# Side-chain changes in a minibinder against 2-dehydro-3-deoxyphosphogluconate aldolase

The target was 2-dehydro-3-deoxyphosphogluconate aldolase.

Target sequence: MIMASRIVAILRGITPPECVEHIACLRDHGITAIEITTNSPDWETSLRRVRSIFGDNVQLGAGTVLTPSQVDTCAQAGAEFILTPNLDLRVVKAAKQRGLRICAGVFTASEIFTACEHGVDVLKVFPAAALPLDFPQLIKGPLSTPAIFSAVGGVNSENATAYLRHYDSVGIGSALYRPGQRVAVTAKHCALLLNGGE

Starting binder sequence: SLEEEEDRGLFEALAPLRRLIQKYPDDPEVRALKKQYNAVVRSDLEDDSPEAYERHKRSIAEIRARAAELEARLAQ

Folding the sequences together gives this model.
Amino acid sequence: MIMASRIVAILRGITPPECVEHIACLRDHGITAIEITTNSPDWETSLRRVRSIFGDNVQLGAGTVLTPSQVDTCAQAGAEFILTPNLDLRVVKAAKQRGLRICAGVFTASEIFTACEHGVDVLKVFPAAALPLDFPQLIKGPLSTPAIFSAVGGVNSENATAYLRHYDSVGIGSALYRPGQRVAVTAKHCALLLNGGE
Amino acid sequence: SLEEEEDRGLFEALAPLRRLIQKYPDDPEVRALKKQYNAVVRSDLEDDSPEAYERHKRSIAEIRARAAELEARLAQ
């Protein structure tokens, strides 16, 4: 059994008319950390709708944030955290200046050390599938402060439990939601993920 | 819609089983029902033909009934 609080649902490609039903489905399964990507259609509208309708019942983040201007937009739309695919210190600085949690994409020891030096809140290891499952254990020894690791990229219902033995959280995209997917399909994916493998 | 009604049906079967998994995770019958349910859901995601759908509906209904019966027995 996987704890739903350790899952971030990545809703790449979701539209404003679709987002309420899918997020209600995720919340009903206990998955309340929600990421809407900036490459989704009308993503600002989706953020505002989710913030308005769900309030504090979900933790709302924006993903694929690539510029400081997008950070400003996310803050105004009510996002609580920012997720990036890369480590861009201008984006990290903008998020921190606005009081947003920053989950920055990393893949190497140098990026992890740089991210920690600049106060990144969560190390989003991406794509995690390209690294050993125990990568956080291999890298965290020389870090001067406790680090929070999230595995993103290639995580699904069959391997999520394995990642969670070594990572604090997982980000799950296409294994939960694909563009145009009906809510009934989202519910089936939630069930598989939360029941765990086997 | 019909798909929404089907989703509700699957969710109802999951609810009793999810309670069992939470309360009795090591019970052999609970584990067997979990495995059966997951297998049906995976099959449904891979094959949405009308024949497979009818098979899956029957399997879910059976799992739901067995989960409810098991929940009553384990609660005693």

Nothing was measured in a laboratory: structures and outcomes alike are computed predictions.

## Around target Asn195 and Met1

The first step changed binder leucine 10 to tryptophan and lysine 34 to tyrosine. Leu10 had rested against target Lys188, while Lys34 lay along target Asn195 and hydrogen-bonded to its backbone. Predicted binding was much weaker, and the starting design remained the parent. The variant could not be placed reliably on the target; the bulky rings may have been hard to accommodate.

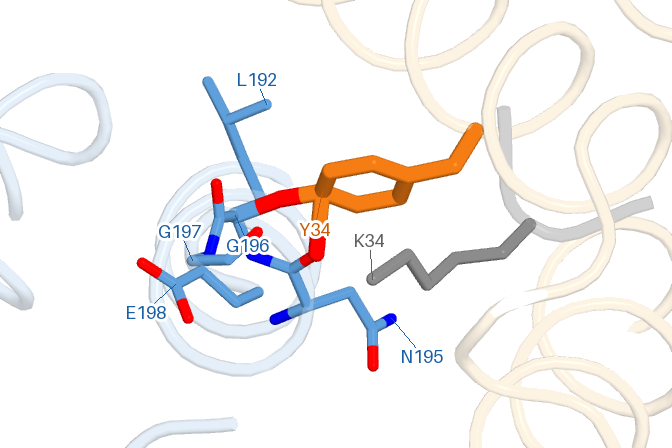
Binder lysine 34 to tyrosine near target Leu192 and Asn195, with the old side chain in gray, the new one in orange and target residues in blue. Only one of the repeated predictions is pictured each time, with dashes for its possible hydrogen bonds; the text counts only contacts that most of the models share.

Step 2 changed glutamate 6 to alanine and leucine 14 to phenylalanine. Glu6 had no stable partner, and Leu14 only grazed target Asn195. The variant came out far ahead in the prediction and became the parent. Ala6 made no lasting contact, but Phe14 settled against target His29, Ala191 and Leu194. Binder Phe11 also reached target Ala184 and Ala187, and binder Arg18 hydrogen-bonded to the backbone of target Leu194. The ring probably filled a largely nonpolar patch better than leucine had, although the mutations were not tested separately.

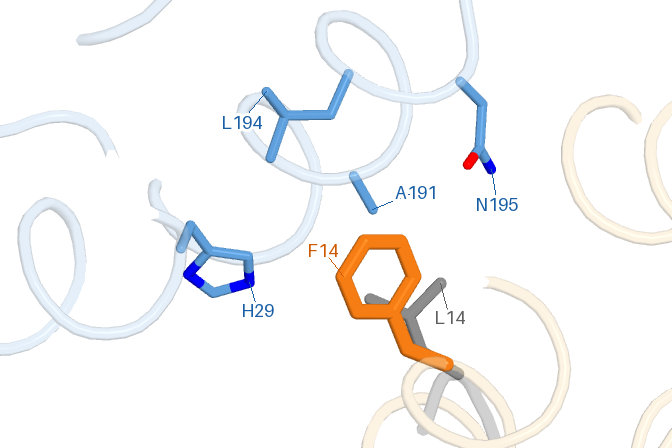
Binder leucine 14 to phenylalanine, with target His29, Ala191, Leu194 and Asn195.

Step 3 paired glutamine 22 to phenylalanine with tyrosine 37 to glutamate. Gln22 had leaned on target Met1, and Tyr37 had brushed target Ala191 and Asn195. The modelled interaction became much weaker, so neither mutation was kept. Phe22 still met Met1 and Glu37 hydrogen-bonded to Asn195, but contacts shifted along the first helix. Despite some gains, binder Phe11 left target Ala184 and Ala187, and binder Phe14 left target His29. These losses may have outweighed the new contacts.

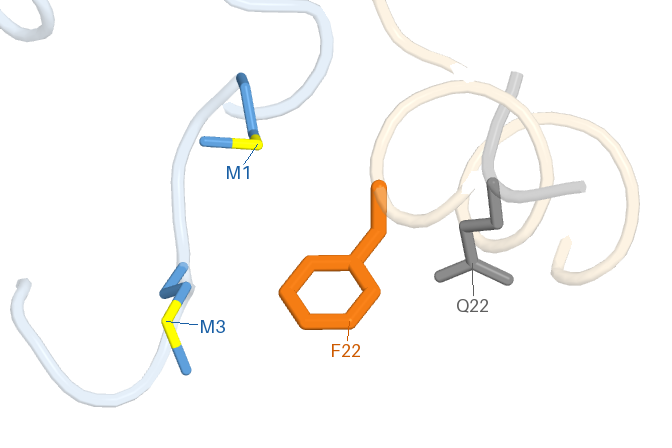
Binder glutamine 22 to phenylalanine, beside target Met1 and Met3.

## Along the target helix from Ala184 to Asn195

In step 4, the mutations were phenylalanine 11 to lysine and leucine 45 to glutamine. Phe11 had covered target Ala184, Ala187 and Lys188, and Leu45 had adjoined target Lys188 and His189. This design fell far behind in the prediction and was discarded. No dependable binding arrangement emerged, plausibly because polar side chains replaced hydrophobic packing on both helices.

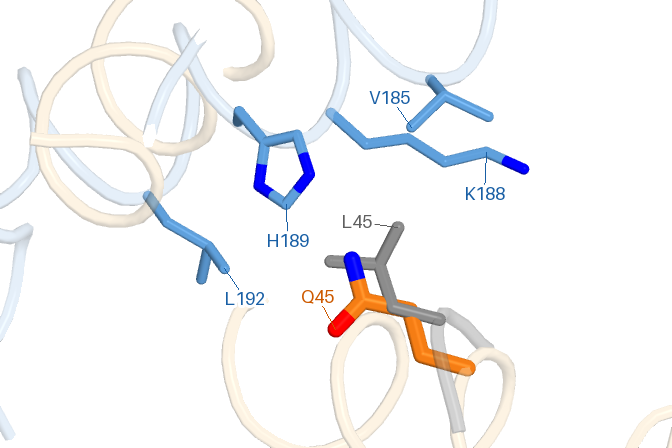
Binder leucine 45 to glutamine, superimposed on the parent's pose near target Lys188 and His189.

Step 5 changed arginine 18 to leucine and arginine 42 to phenylalanine. Arg18 had touched target Met1 and Leu194, bonding to the latter's backbone, while Arg42 formed a salt bridge with target Glu158 and lay against target Leu192. Predicted binding weakened sharply, and the parent was retained. The resulting complex was too uncertain to interpret, but neither replacement could supply arginine's charge or side-chain hydrogen bonds.

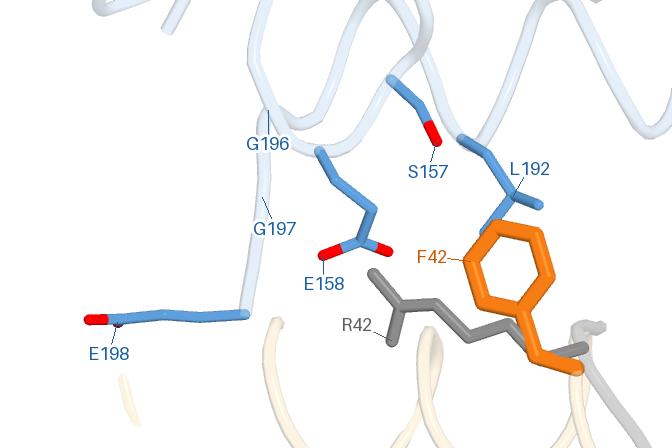
Binder arginine 42 to phenylalanine, overlaid on the parent's pose near target Glu158 and Leu192.

Phenylalanine 14 to tyrosine and arginine 18 to glutamine followed in step 6. Phe14 had occupied the patch formed by target His29, Ala191 and Leu194, and Arg18 had spanned target Met1 and Leu194. The modelled interaction was weaker, and the pair was dropped. Tyr14 kept His29 and Ala191, Gln18 scarcely reached Met1, and neither held Leu194. Binder Phe11 also lost target Lys188, while binder Arg42 gained a hydrogen bond to the backbone of target Glu198. Releasing Leu194 may have contributed, though it was only part of the rearrangement.

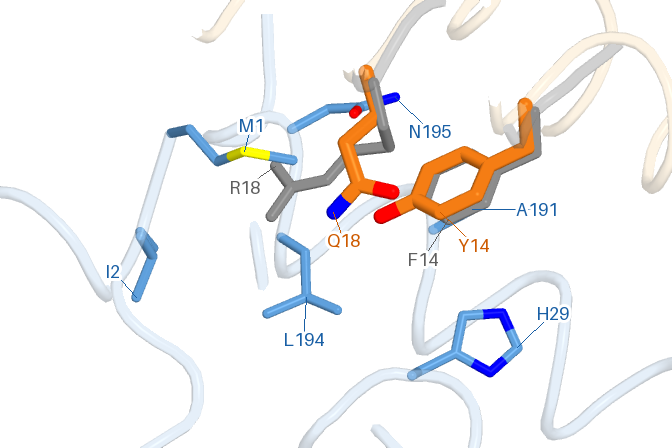
Binder phenylalanine 14 to tyrosine and arginine 18 to glutamine, with target Met1, His29, Ala191 and Leu194.

Step 7 combined lysine 34 to asparagine with valine 41 to isoleucine. Lys34 had bonded to the backbone of target Asn195, and Val41 had sat against target Lys188 and Leu192. The variant came out behind in the prediction and was not kept. Asn34 preserved the backbone bond, whereas Ile41 exchanged Leu192 for target Ala191. Binder Phe14 and Ile21 gained contact with Asn195, but binder Asn38 lost its hydrogen bond to it. The larger isoleucine or the shorter asparagine may have nudged the second helix.

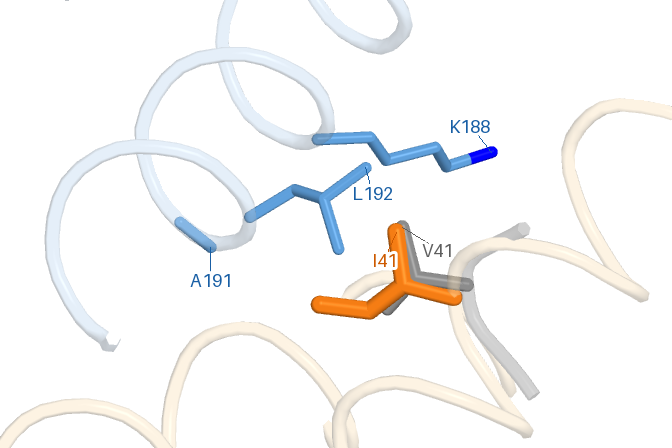
Binder valine 41 to isoleucine, with target Lys188, Ala191 and Leu192.

Step 8 changed arginine 18 to phenylalanine and lysine 34 to phenylalanine, replacing residues that bonded to the target backbone at Leu194 and Asn195, respectively. Much weaker binding was predicted, leaving the parent in place. The variant found no well-defined position on the target. Exposed backbone carbonyls suit hydrogen-bond donors, and phenylalanine's lack of one was a likely difficulty.

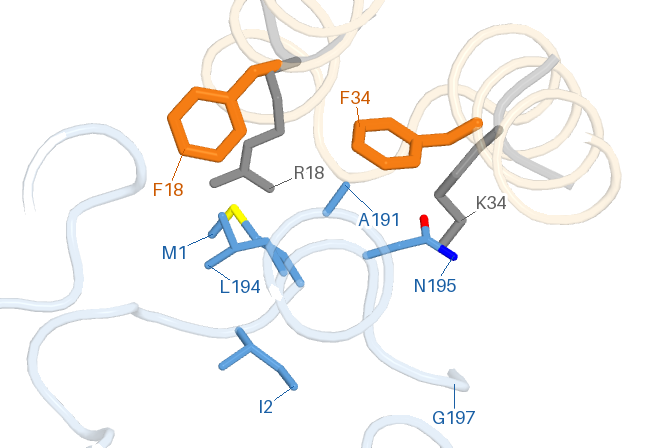
Binder arginine 18 to phenylalanine and lysine 34 to phenylalanine, near target Met1, Leu194 and Asn195.

## Beside target Asp28 and His29

Step 9 introduced phenylalanine 11 to tyrosine and lysine 57 to leucine. Phe11 had lain over target Ala184, Ala187 and Lys188, whereas Lys57, in the third helix, had no persistent target contact. Predicted binding was stronger, and this design became the parent. Tyr11 hydrogen-bonded to target Asp28 and rested against target His29 and Ala187. Binder Asp7 and Tyr37 gained packing with target Ala184 and Ala191, respectively. The hydroxyl plausibly gave the ring a polar anchor, although Leu57, still outside the interface, could have helped indirectly.

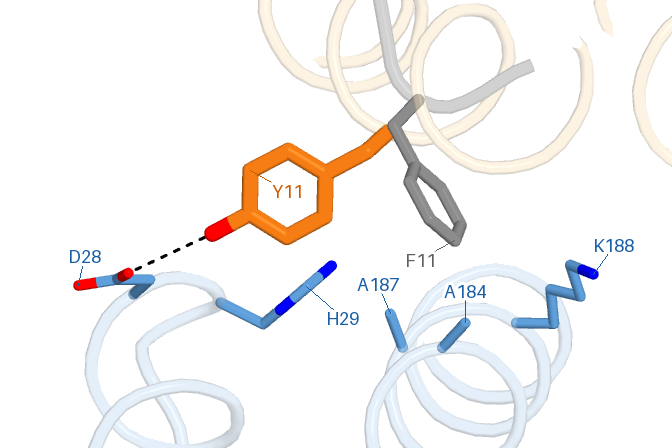
Binder phenylalanine 11 to tyrosine, with target Asp28, His29, Ala184 and Ala187.

Step 10 changed tyrosine 11 to valine and phenylalanine 14 to tyrosine. Both rings had touched target His29, with Tyr11 also engaging target Asp28 and Ala187, and Phe14 target Ala191 and Leu194. The prediction was essentially level, so the parent stayed. Val11 touched target Ala184, while Tyr14 traded Leu194 for packing and a hydrogen bond with target Asn195. Binder Arg18 switched its backbone bonding from target Ile2 and Leu194 to His29, and binder Glu3 and Leu10 gained contact with target Arg182 and Lys188, respectively. The new contacts apparently compensated for those lost.

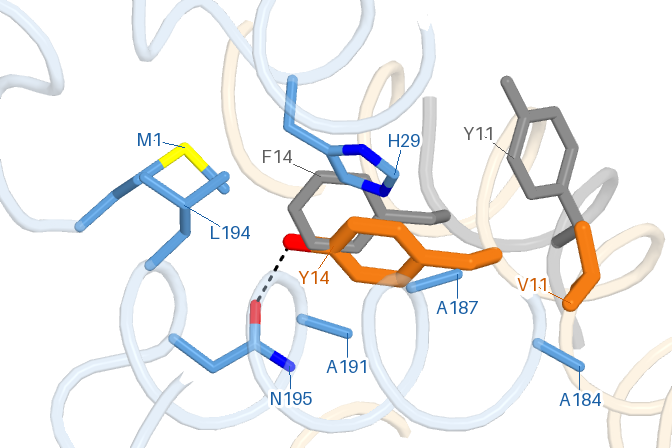
Binder tyrosine 11 to valine and phenylalanine 14 to tyrosine, with target His29, Ala184, Ala191 and Asn195.

## Target Lys188 and the edges of the interface

Aspartate 7 to glutamine and leucine 45 to tyrosine made up step 11. Asp7 had formed salt bridges with target Arg182 and Lys188 and touched target Ala184; Leu45 had abutted Lys188 and target His189. The modelled interaction weakened greatly, and both mutations were rejected. No trustworthy complex was obtained. Removing a negative charge beside basic residues, crowding position 45, or both could have been responsible.

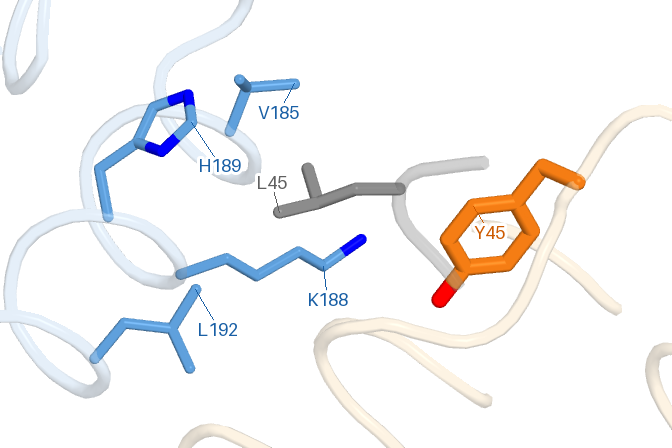
Binder leucine 45 to tyrosine, placed on the parent's pose near target Val185, Lys188 and His189.

Step 12 changed leucine 10 to alanine and lysine 35 to asparagine. In this parent, Leu10 only skimmed target Lys188, and Lys35 was similarly marginal at target Glu198. The variant finished far behind in the prediction and was set aside. Neither new residue held a target contact, and binder Lys34 lost its bond to the backbone of target Asn195. These small changes did not readily explain so large an effect.

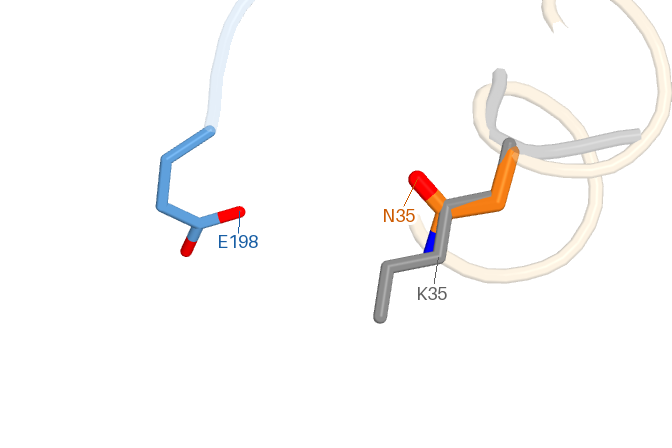
Binder lysine 35 to asparagine, with target Glu198.

In step 13, alanine 15 to phenylalanine accompanied lysine 35 to arginine. Ala15 had no regular target partner, and Lys35 just reached target Glu198. The modelled interaction grew stronger, and both mutations passed into the new parent. Phe15 lay against target Asp28 and His29, while Arg35 remained only lightly in touch with Glu198. The added ring probably extended the aromatic surface of binder Tyr11 and Phe14, though a contribution from the arginine could not be excluded.

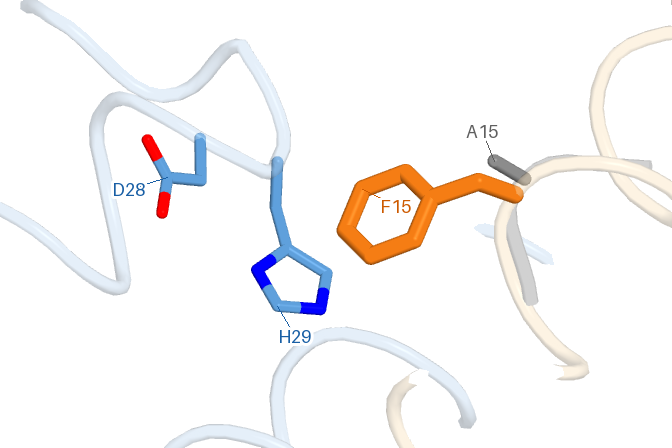
Binder alanine 15 to phenylalanine, with target Asp28 and His29.

Step 14 changed glutamate 3 to tyrosine and leucine 45 to histidine. Glu3 had made a salt bridge with target Arg182, and Leu45 had packed beside target Lys188 and His189. Predicted binding was far weaker, so the parent was kept. Both new residues hydrogen-bonded to Arg182, with Tyr3 also lying against it, but His45 abandoned the leucine's partners and binder Asp44 lost its packing against Lys188. The hydrogen bonds seemed a poor exchange for a charge pair and nonpolar contact.

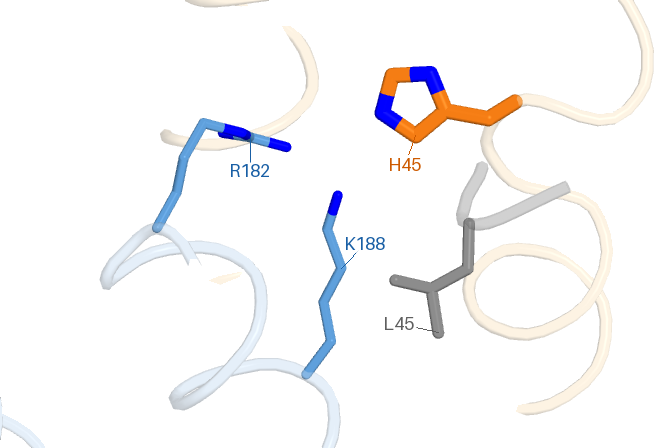
Binder leucine 45 to histidine near target Arg182 and Lys188, with the parent overlaid on the variant's pose.

Step 15 joined leucine 10 to aspartate with glutamine 22 to leucine. Leu10 had made glancing contact with target Lys188, and Gln22 had rested on target Met1. The design came out behind in the prediction and was not adopted. Yet Asp10 formed a salt bridge with Lys188, Leu22 kept Met1, and binder Asn38 gained a hydrogen bond to the backbone of target Gly196. The contacts therefore left the decline unexplained.

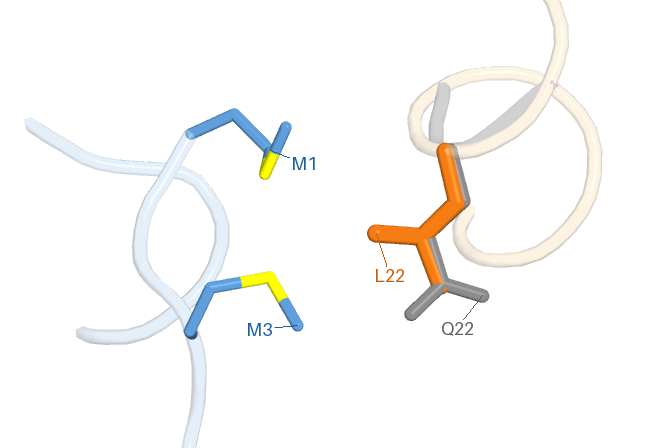
Binder glutamine 22 to leucine, beside target Met1 and Met3.

Step 16 changed phenylalanine 14 to leucine and aspartate 44 to lysine. Phe14 had covered target His29, Ala191 and Leu194, and Asp44 had lain against target Lys188 in a salt bridge. The modelled interaction became much weaker, and the variant was dropped. Its placement on the target was unresolved. Leucine presumably surrendered the ring's packing, while the charge reversal would have set one lysine against another.

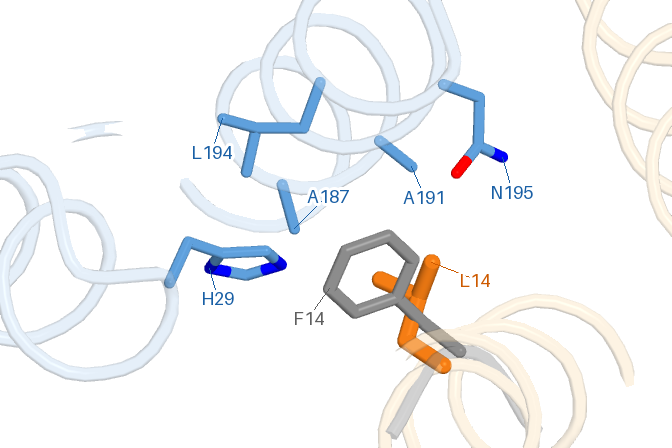
Binder phenylalanine 14 to leucine, superimposed on the parent's pose near target His29, Ala191 and Leu194.

Step 17 combined aspartate 7 to leucine with arginine 42 to histidine. Asp7 had bridged target Arg182 and Lys188. Arg42 had paired with target Glu158, touched target Leu192 and bonded to the backbone of target Gly197. Binding was predicted to be far weaker, and the parent stood. No credible arrangement was found, perhaps because salt bridges had been removed from both helices at once.

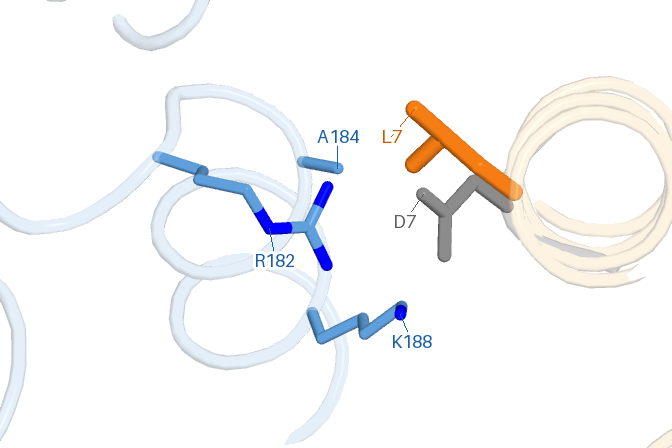
Binder aspartate 7 to leucine, overlaid on the parent's pose near target Arg182, Ala184 and Lys188.

## The interface as a whole

The best design came from step 13 and carried Ala6, Tyr11, Phe14, Phe15, Arg35 and Leu57 in place of the starting residues. Its interface was modelled with confidence, and its predicted binding was much stronger than at the start.

Final binder sequence: SLEEEADRGLYEAFFPLRRLIQKYPDDPEVRALKRQYNAVVRSDLEDDSPEAYERHLRSIAEIRARAAELEARLAQ

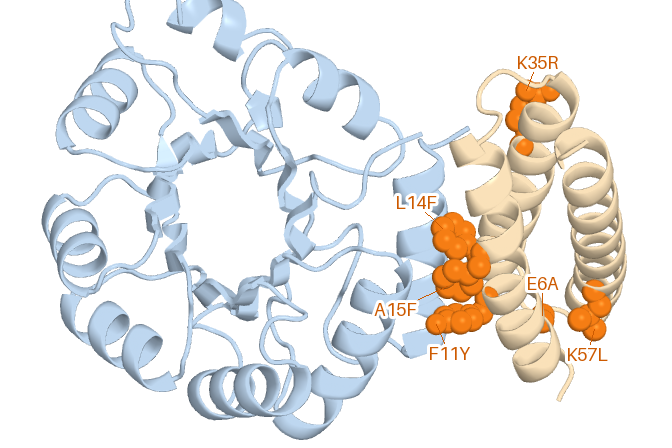
The final complex, with the target in pale blue, the binder in pale orange and side chains that differ from the start as orange spheres.

Because mutations came in pairs, preferences at single positions remain inferences. On the binder's first helix, the predictions favored aromatic residues around target His29: Tyr11 reaching target Asp28, Phe14 covering target Ala191 and Leu194, and Phe15 alongside. Valine at 11 with tyrosine at 14 was a comparable alternative before Phe15 was added. On the second helix, they favored aliphatic Val41 and Leu45 against the stretch formed by target Lys188, His189 and Leu192.

Around this packing, the predictions favored acidic binder residues at 3, 7 and 44 facing target Arg182 and Lys188, and arginine at 42 facing target Glu158. They also favored keeping the binder's hydrogen-bond donors Arg18, Lys34 and Asn38 near target Leu194 and Asn195. Changes to avoid, on this computed evidence, included removing those charge pairs, making 18, 22 or 34 hydrophobic, enlarging Val41 and putting polar or aromatic residues at 45. Every variant that replaced binder Leu10 also fell behind in the prediction, so a light contact was no assurance that a position was free to change.